A binder at this site has to satisfy several kinds of chemistry at once. The target, a DsrE/DsrF-like family protein from Bacillota, presents helices on which leucine and proline side chains lie among charged and polar groups, next to a short serine-bearing loop. Covering the greasy parts means also displacing water from the polar ones, which then need new partners.

Target sequence: MKVIYHIDETDRWPLVLGNVKNMNAYYKEAKENCMIEVLANSAAVEGYALSSPEHETAMKTLSEEGIRFAACGNALKGTGLTKADIFDFVTVVPAGVVELAERQAEGYAYIRP

Starting antibody Fv: VH: EVQLVESGGGLVQPGKSLKLSCEASGFTFSYYSMHWVRQAPGRGLESVAYINKSGSTIKYADAVKGRFTVSRDNAKNLLFLQMNILKSEDTAMYYCARMSADDAYWGQGTMVTVSS VL: DIQMTQSPSSLPASLGDRVTINCQASQDLNQVLNWYQQKPGKAPKLLIYYLNDLEDGVPSRFSGSGSGRDSSFTISSLESEDIGSYYCQQALSPPYTFGPGTKLEIK

The predicted pose of the binder on its target:
């Protein structure tokens, strides 16, 4: 199973992380492989900032379990953030919409909670 | 290491006002959303107010809307609760809390008694 | 505001018992639910977050489970130090509302 989650509003982080945790636990209990990515664009990239550590522990735990966290590079620019300003486990992609489209072309299911 | 210290509680008559303060230390205060939670004697926990890290988003419990105002001073590491038009049902221990979906730190509370 | 209910309100139990506390929300929480313990005269302590993750230092006899609007908290084998009140809390949308609490007492 391959899934890409999309978040574009900062207030949605608890919901998205809860959903990711649920899906990860489901496939681990079922002993099935599941590739999960979370792509943030727009204002939601601020949830990856070192100055917004409220979700860092949850994200880091999920990252250590194989969840990929990705940030839209254009959105980081628009919010005044650089790679140095965000958690070190977050991958920067050039354009969020391209990442969403390419993962779906690779057979990822798309979820926007 | 994380410390939250509430102050400003006391005895107050119905209809009067009181302002609570919370001093934060041991963490970067401006990075965290903050909460006020209260507990009436012998009763359960009740959320009162939420304020995000910048102060741009504020939420209140229905029971206090229009009467209470939460604010913060990030330069001084202070959280405030202005309580107006106090009622006997506002009698409670008031806690300052740093709460998220995955961690929580609480002060020791400050007691507010609303009685004639 | 998301409404939270909790049962039972009072739970007498013997040492070594398995105890379960139930919590219900007015809407689906998508696992964004916490459990707190409060001992008399103390501030509340977070035990479980995201439905079933234990906070650091919390004994493994504590667990959480549930789906949709319904969740439960379990102590697999009750110990004397577990006396206190237990609260579920939704942490999906501020203000983070609490259940009314369950007072756990050793018989």

All structures here are models, so every effect on binding is a prediction and none is a measurement. Numbering runs sequentially along each chain, without an antibody numbering scheme. The starting Fv is the first lead, and each design is made from the current lead and compared with it.

## Design 1

Q: Heavy-chain Tyr32 rests against target Pro53 and Glu54, and light-chain Val32 against target Pro14. What follows from heavy-chain Y32Q with light-chain V32E?

A: The design is predicted to bind worse and is dropped. Its placement is too uncertain to read contacts from. Both changes put polar groups beside prolines, which may be unfavorable, but their effects cannot be separated.

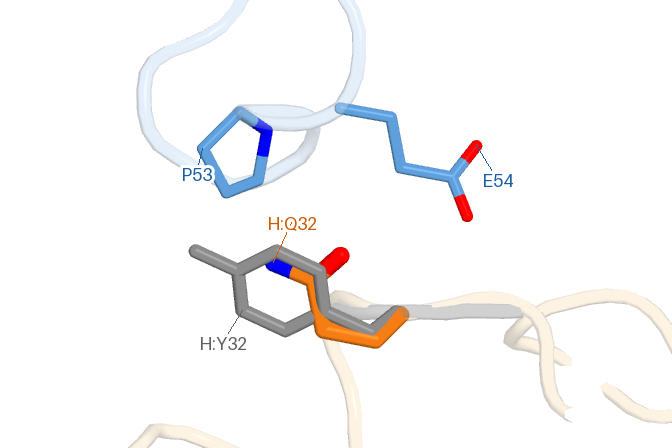
Heavy-chain Y32Q laid onto the earlier pose near target Pro53 and Glu54, with the old side chain gray, the new one orange and target residues blue. Each close-up shows one of several predicted models, with close polar atoms joined by dashes; some don't hold up in repeat predictions, and the text doesn't count them.

## Design 2

Q: Heavy-chain Tyr31 lies against target Ser51 and Pro53, while light-chain Asn52 hydrogen-bonds to target Lys21. How does heavy-chain Y31T with light-chain N52Q fare?

A: A much weaker binder is expected, with no reliable pose, and the lead stays. Threonine offers less surface than tyrosine, and glutamine moves the amide outward; either could be responsible.

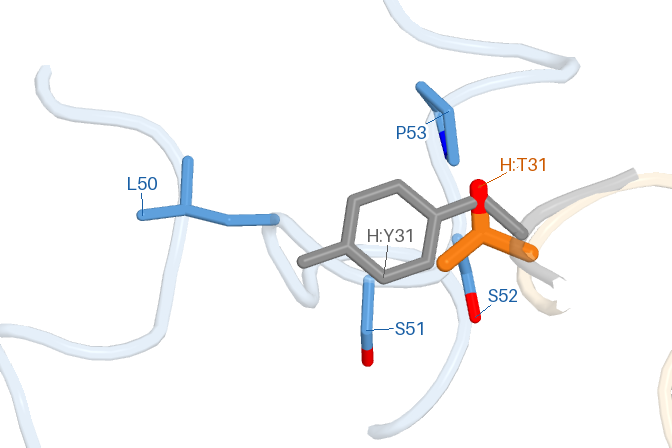
Heavy-chain Y31T laid onto the earlier pose beside target Ser51 and Pro53.

## Design 3

Q: Light-chain Tyr50 covers target Leu17, Gly18 and Lys21, and its backbone hydrogen-bonds to that lysine. What does Y50L do?

A: It is predicted to bind far worse and is discarded. The model settles on no clear arrangement. Glycine leaves a shallow spot on a helix, which a flat ring probably covers better than a branched leucine.

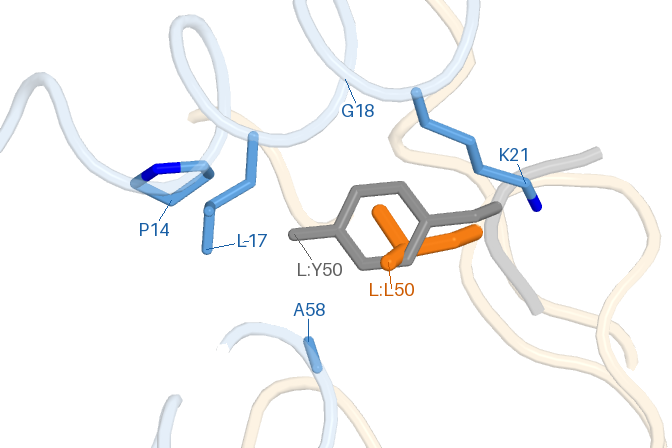
Light-chain Y50L near target Leu17, Gly18 and Lys21.

## Design 4

Q: Light-chain Val32 touches target Pro14. What happens with V32Y alone?

A: This design is expected to be a far weaker binder, so valine stays. No dependable pose emerges, but the space beside the proline may be too tight for a ring.

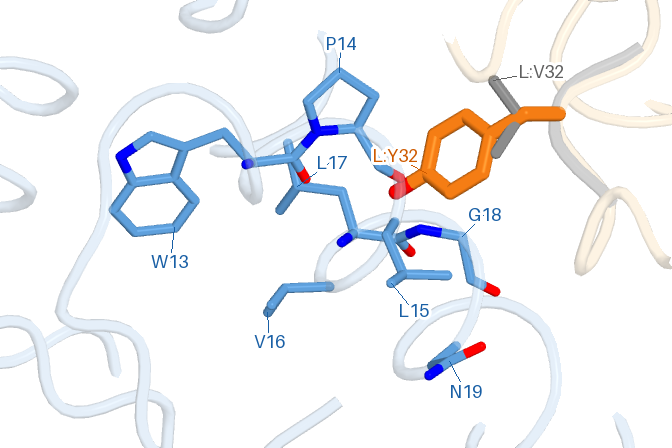
Light-chain V32Y laid onto the earlier pose near target Pro14, Leu15 and Gly18.

## Design 5

Q: Heavy-chain Ser100 sits against target Glu54. What is the effect of S100R?

A: The design is predicted to bind worse and is set aside, its pose unresolved. Although arginine complements glutamate in charge, its bulk may not fit where serine does.

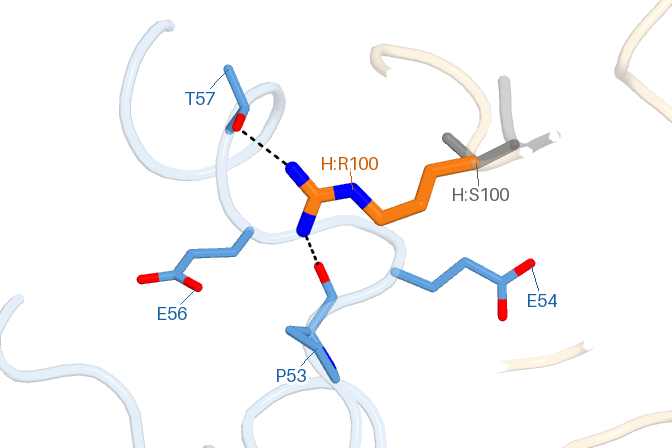
Heavy-chain S100R near target Pro53, Glu54, Glu56 and Thr57.

## Design 6

Q: How does heavy-chain Y31L perform, replacing the ring that meets target Ser51 and Pro53?

A: It is predicted to bind much worse, and tyrosine remains. The complex cannot be placed with confidence. Aromatic rings often stack well on proline, so hydrophobicity alone may be insufficient here.

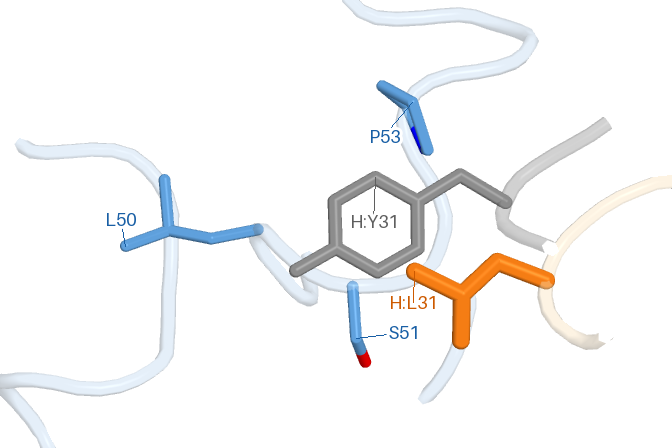
Heavy-chain Y31L beside target Leu50, Ser51 and Pro53.

## Design 7

Q: Light-chain Asp53 forms a salt bridge with target Lys21. What comes of D53W?

A: The design is expected to be a far stronger binder and becomes the current lead. Tryptophan lies against target Lys21, Ala58, Thr61 and Leu62, and light-chain Gln31 gains a hydrogen bond to the lysine. Burying this largely nonpolar patch probably outweighs the lost salt bridge, especially since the lysine keeps other polar partners.

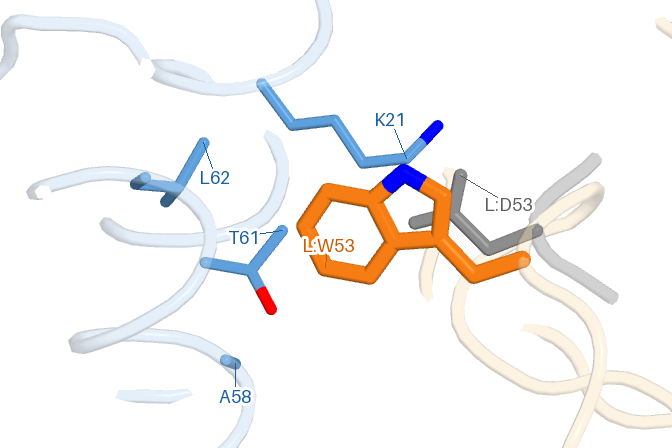
Light-chain D53W with target Lys21, Ala58, Thr61 and Leu62.

## Design 8

Q: Heavy-chain Asp102 now touches target Thr57 and hydrogen-bonds to the backbone of Thr57 and Ala58. What does D102I bring?

A: It is predicted to bind worse and is not kept. Isoleucine touches target Glu54 and Thr57, but the hydrogen bonds vanish. Backbone amides near the start of a helix likely need an acceptor, which a hydrocarbon cannot supply.

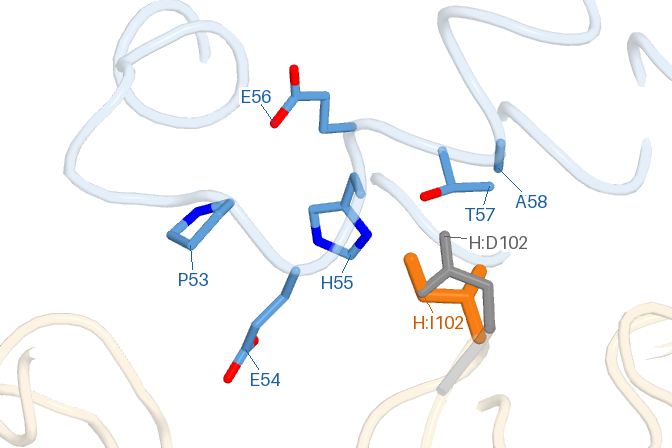
Heavy-chain D102I near target Glu54, Thr57 and Ala58.

## Design 9

Q: Heavy-chain Ser33 hydrogen-bonds to target Glu54, light-chain Tyr50 spans target Leu17, Gly18, Lys21 and Ala58, and light-chain Leu92 meets target Pro14 and Leu15. What if heavy-chain S33N joins light-chain Y50P and L92D?

A: A far weaker binder is expected, and the lead holds. There is no trustworthy pose. Losing the tyrosine is a plausible cause given design 3, but a charge beside nonpolar residues or the larger asparagine could also hurt.

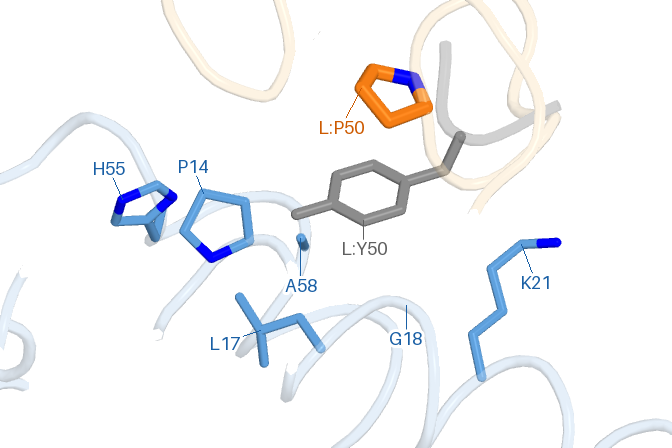
Light-chain Y50P laid onto the earlier pose near target Leu17, Gly18, Lys21 and Ala58.

## Design 10

Q: Heavy-chain Tyr32 contacts target Pro53 and Glu54, and light-chain Asn52 hydrogen-bonds to target Lys21. How do heavy-chain Y32Q and light-chain N52D work together?

A: The pair is predicted to bind far worse and is dropped. Aspartate makes a salt bridge with the lysine, while glutamine only grazes the residues that tyrosine covered. The lost ring contact is the likelier cause, though neither change is tested alone.

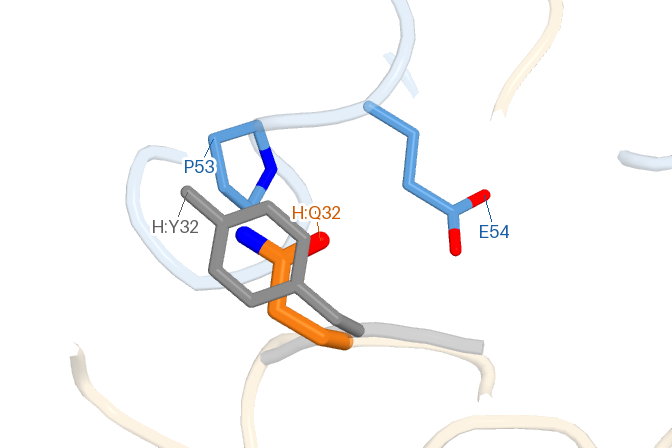
Heavy-chain Y32Q beside target Pro53 and Glu54.

## Design 11

Q: Light-chain Gln31 hydrogen-bonds to target Lys21 and Asn22, light-chain Asn52 bonds to the same lysine, and light-chain Pro95 has no steady target contact. What results from Q31M, N52D and P95I?

A: This design is predicted to bind better, and all three changes enter the current lead. Methionine lies along target Lys21 and Asn22, aspartate forms a salt bridge with the lysine, and isoleucine makes no lasting contact. Light-chain Tyr49 reaches target Thr57, while light-chain Tyr50 stops leaning on the lysine. Nonpolar cover plus an opposite charge plausibly suits lysine, but no single change can be credited.

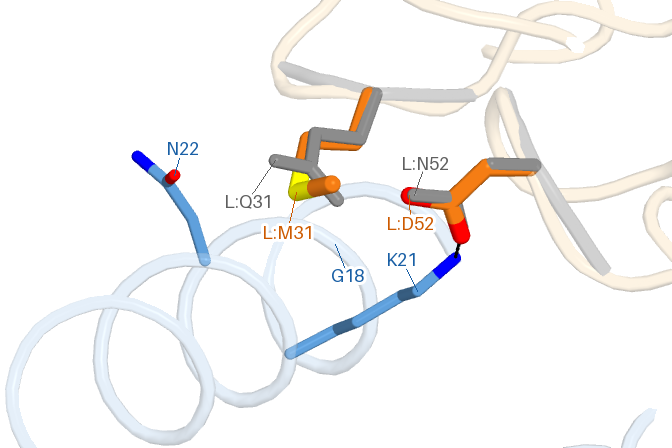
Light-chain Q31M and N52D with target Gly18, Lys21 and Asn22.

## Design 12

Q: Heavy-chain Asp102 touches target Thr57 and bonds to the Ala58 backbone, while light-chain Ser93 has no regular target contact. What about heavy-chain D102E with light-chain S93R?

A: The result is expected to be a stronger binder and takes over as the current lead with both changes. Glutamate hydrogen-bonds to the backbone of target Glu56, Thr57 and Ala58 and to the Thr57 side chain, and also touches Glu54 and His55. Heavy-chain Ser100 loses a hydrogen bond to the target Glu54 backbone. The longer acid probably reaches the helix's amides better, although the arginine, which makes no steady contact, may contribute indirectly.

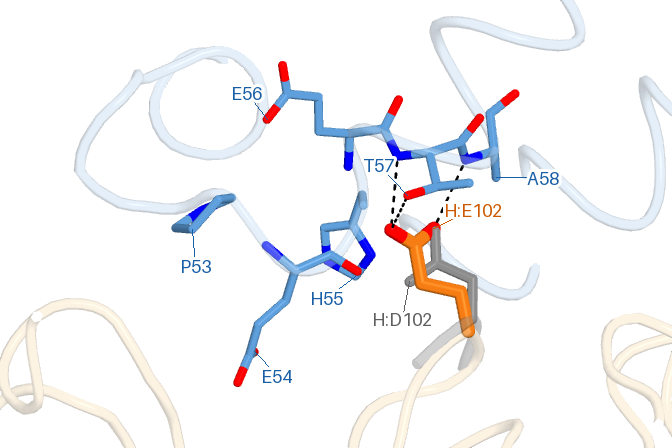
Heavy-chain D102E with target Glu54, His55, Glu56, Thr57 and Ala58.

## Design 13

Q: Heavy-chain Tyr32 still meets target Pro53 and Glu54. What does Y32H do?

A: It is predicted to bind about as well, and the lead keeps tyrosine. Histidine holds the proline contact but loses the glutamate, suggesting that a ring against the proline matters most here.

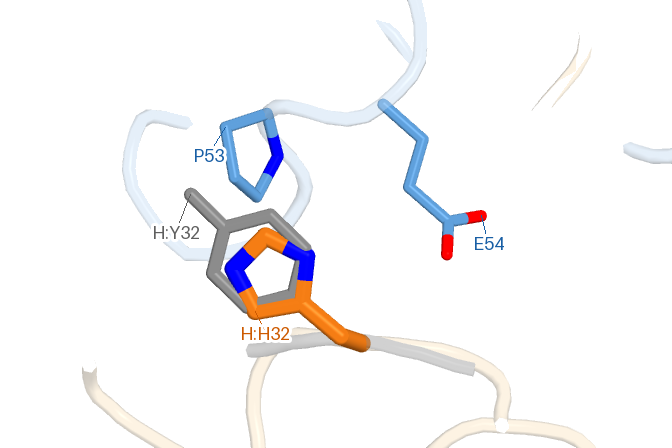
Heavy-chain Y32H beside target Pro53 and Glu54.

## Design 14

Q: Light-chain Asp52 pairs with target Lys21. How does D52V fare?

A: A much weaker binder is expected, so aspartate stays. The model gives no firm pose. Unlike aspartate or the original asparagine, valine offers the lysine's charged tip no polar partner, which may explain the drop.

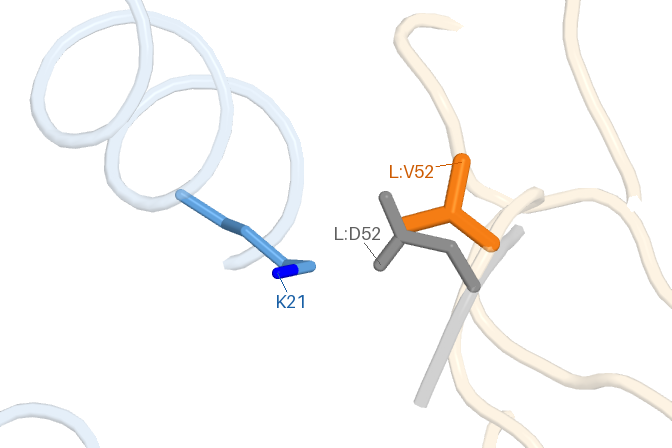
Light-chain D52V near target Lys21.

## Design 15

Q: Heavy-chain Tyr32 touches target Pro53 and Glu54, and heavy-chain Ser100 also touches Glu54. What follows from Y32H with S100T?

A: The design is predicted to bind worse and is not carried forward. Histidine retains the proline and threonine the glutamate, but the backbone of heavy-chain Ser33 loses its hydrogen bond to target Glu54. Since Y32H alone is about neutral, the added methyl is the likely trouble, at least alongside histidine, perhaps through crowding.

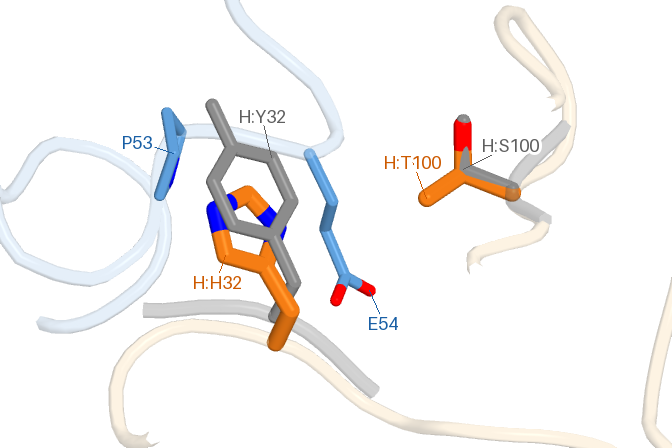
Heavy-chain Y32H and S100T near target Pro53 and Glu54.

## Design 16

Q: What happens when heavy-chain Y32S replaces the ring lying against target Pro53 and Glu54?

A: It is expected to be a weaker binder, and the lead is unchanged. Serine makes no consistent target contact, and target Glu54 loses both its bond to the heavy-chain Ser33 backbone and its contact with heavy-chain Ser100. The ring seems to help hold its neighbors in place.

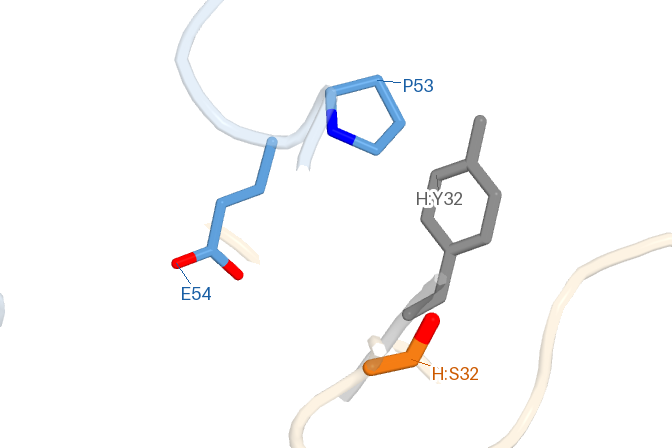
Heavy-chain Y32S near target Pro53 and Glu54.

## Design 17

Q: Heavy-chain Tyr31 and Tyr32 together cover target Ser51, Pro53 and Glu54, and heavy-chain Glu102 bonds to the target backbone from Glu56 to Ala58. What comes of Y31V, Y32V and E102S?

A: The combination is predicted to bind far worse and is discarded. Heavy-chain Val31 touches target Ser52 and bonds to it through its own backbone, heavy-chain Val32 touches target Glu54, and heavy-chain Ser102 and Ser100 bond to the Glu54 backbone. However, neither valine covers the proline, the glutamate's network is gone, and heavy-chain Lys53 loses its bonds to target Ser51 and Ser52. These losses probably outweigh the gains, though their shares are unknown.

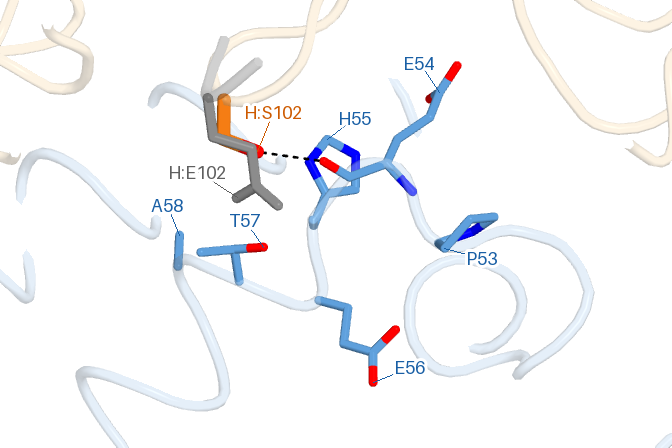
Heavy-chain E102S near target Glu54, Glu56, Thr57 and Ala58.

## Design 18

Q: Heavy-chain Glu102 contacts the target from Glu54 to Ala58, and light-chain Met31 lies along target Lys21 and Asn22. How does heavy-chain E102D with light-chain M31V perform?

A: It is predicted to bind worse, so the lead stands. Aspartate keeps bonds to the target Thr57 and Ala58 backbone but misses Glu56, and valine touches target Gly18 instead of the lysine and asparagine. Light-chain Asn30 loses target Leu15, while heavy-chain Tyr31 gains target Leu50 and heavy-chain Ser100 bonds to the target Glu54 backbone. Shorter reach at either changed position could explain the result.

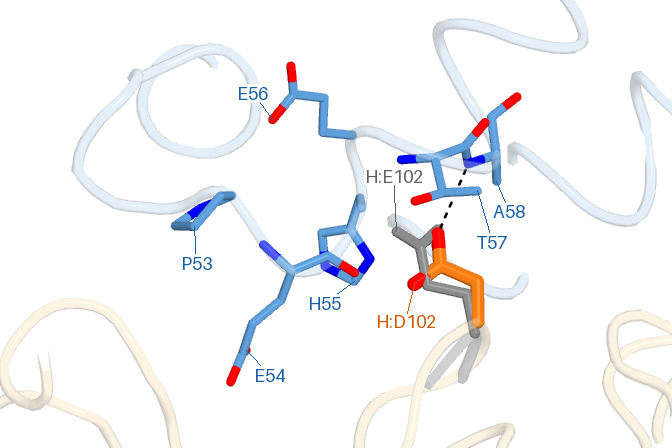
Heavy-chain E102D near target Glu56, Thr57 and Ala58.

## What the target wants

The best overall is design 12, which is predicted to bind far better than the start and has a confidently modeled interface. It carries heavy-chain D102E and light-chain Q31M, N52D, D53W, S93R and P95I.

Final sequence: VH: EVQLVESGGGLVQPGKSLKLSCEASGFTFSYYSMHWVRQAPGRGLESVAYINKSGSTIKYADAVKGRFTVSRDNAKNLLFLQMNILKSEDTAMYYCARMSAEDAYWGQGTMVTVSS VL: DIQMTQSPSSLPASLGDRVTINCQASQDLNMVLNWYQQKPGKAPKLLIYYLDWLEDGVPSRFSGSGSGRDSSFTISSLESEDIGSYYCQQALRPIYTFGPGTKLEIK

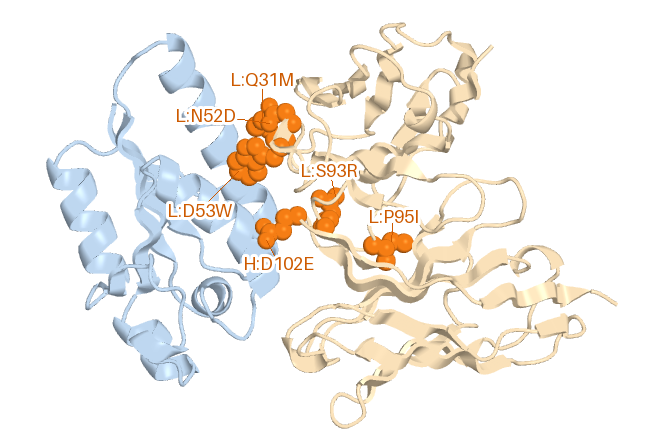
The whole final complex, with the target pale blue, the binder pale orange and side chains that differ from the start as orange spheres.

On the light chain, the predictions favor broad aromatic surfaces: Trp53 over target Lys21, Ala58, Thr61 and Leu62, and Tyr50 over target Leu17, Gly18 and Ala58. They also favor a polar partner for target Lys21 at light-chain position 52, aspartate in the best design. Light-chain Met31 lies along that lysine, though its benefit is never isolated. Compact light-chain Val32 suits target Pro14, with light-chain Leu92 covering target Leu15 nearby.

On the heavy chain, they favor rings against target Pro53, with tyrosine at position 31 and tyrosine or histidine at 32. Heavy-chain position 102 appears to need an acid, probably glutamate, for the backbone of target Glu56 to Ala58. Small serines at heavy-chain positions 33 and 100 fit around target Glu54, while heavy-chain Lys53, never varied, engages target Glu46, Ser51 and Ser52.

The predictions argue against replacing these rings with aliphatic or small polar side chains, enlarging light-chain Val32 or heavy-chain Ser100, and putting a hydrocarbon at light-chain position 52 or heavy-chain position 102.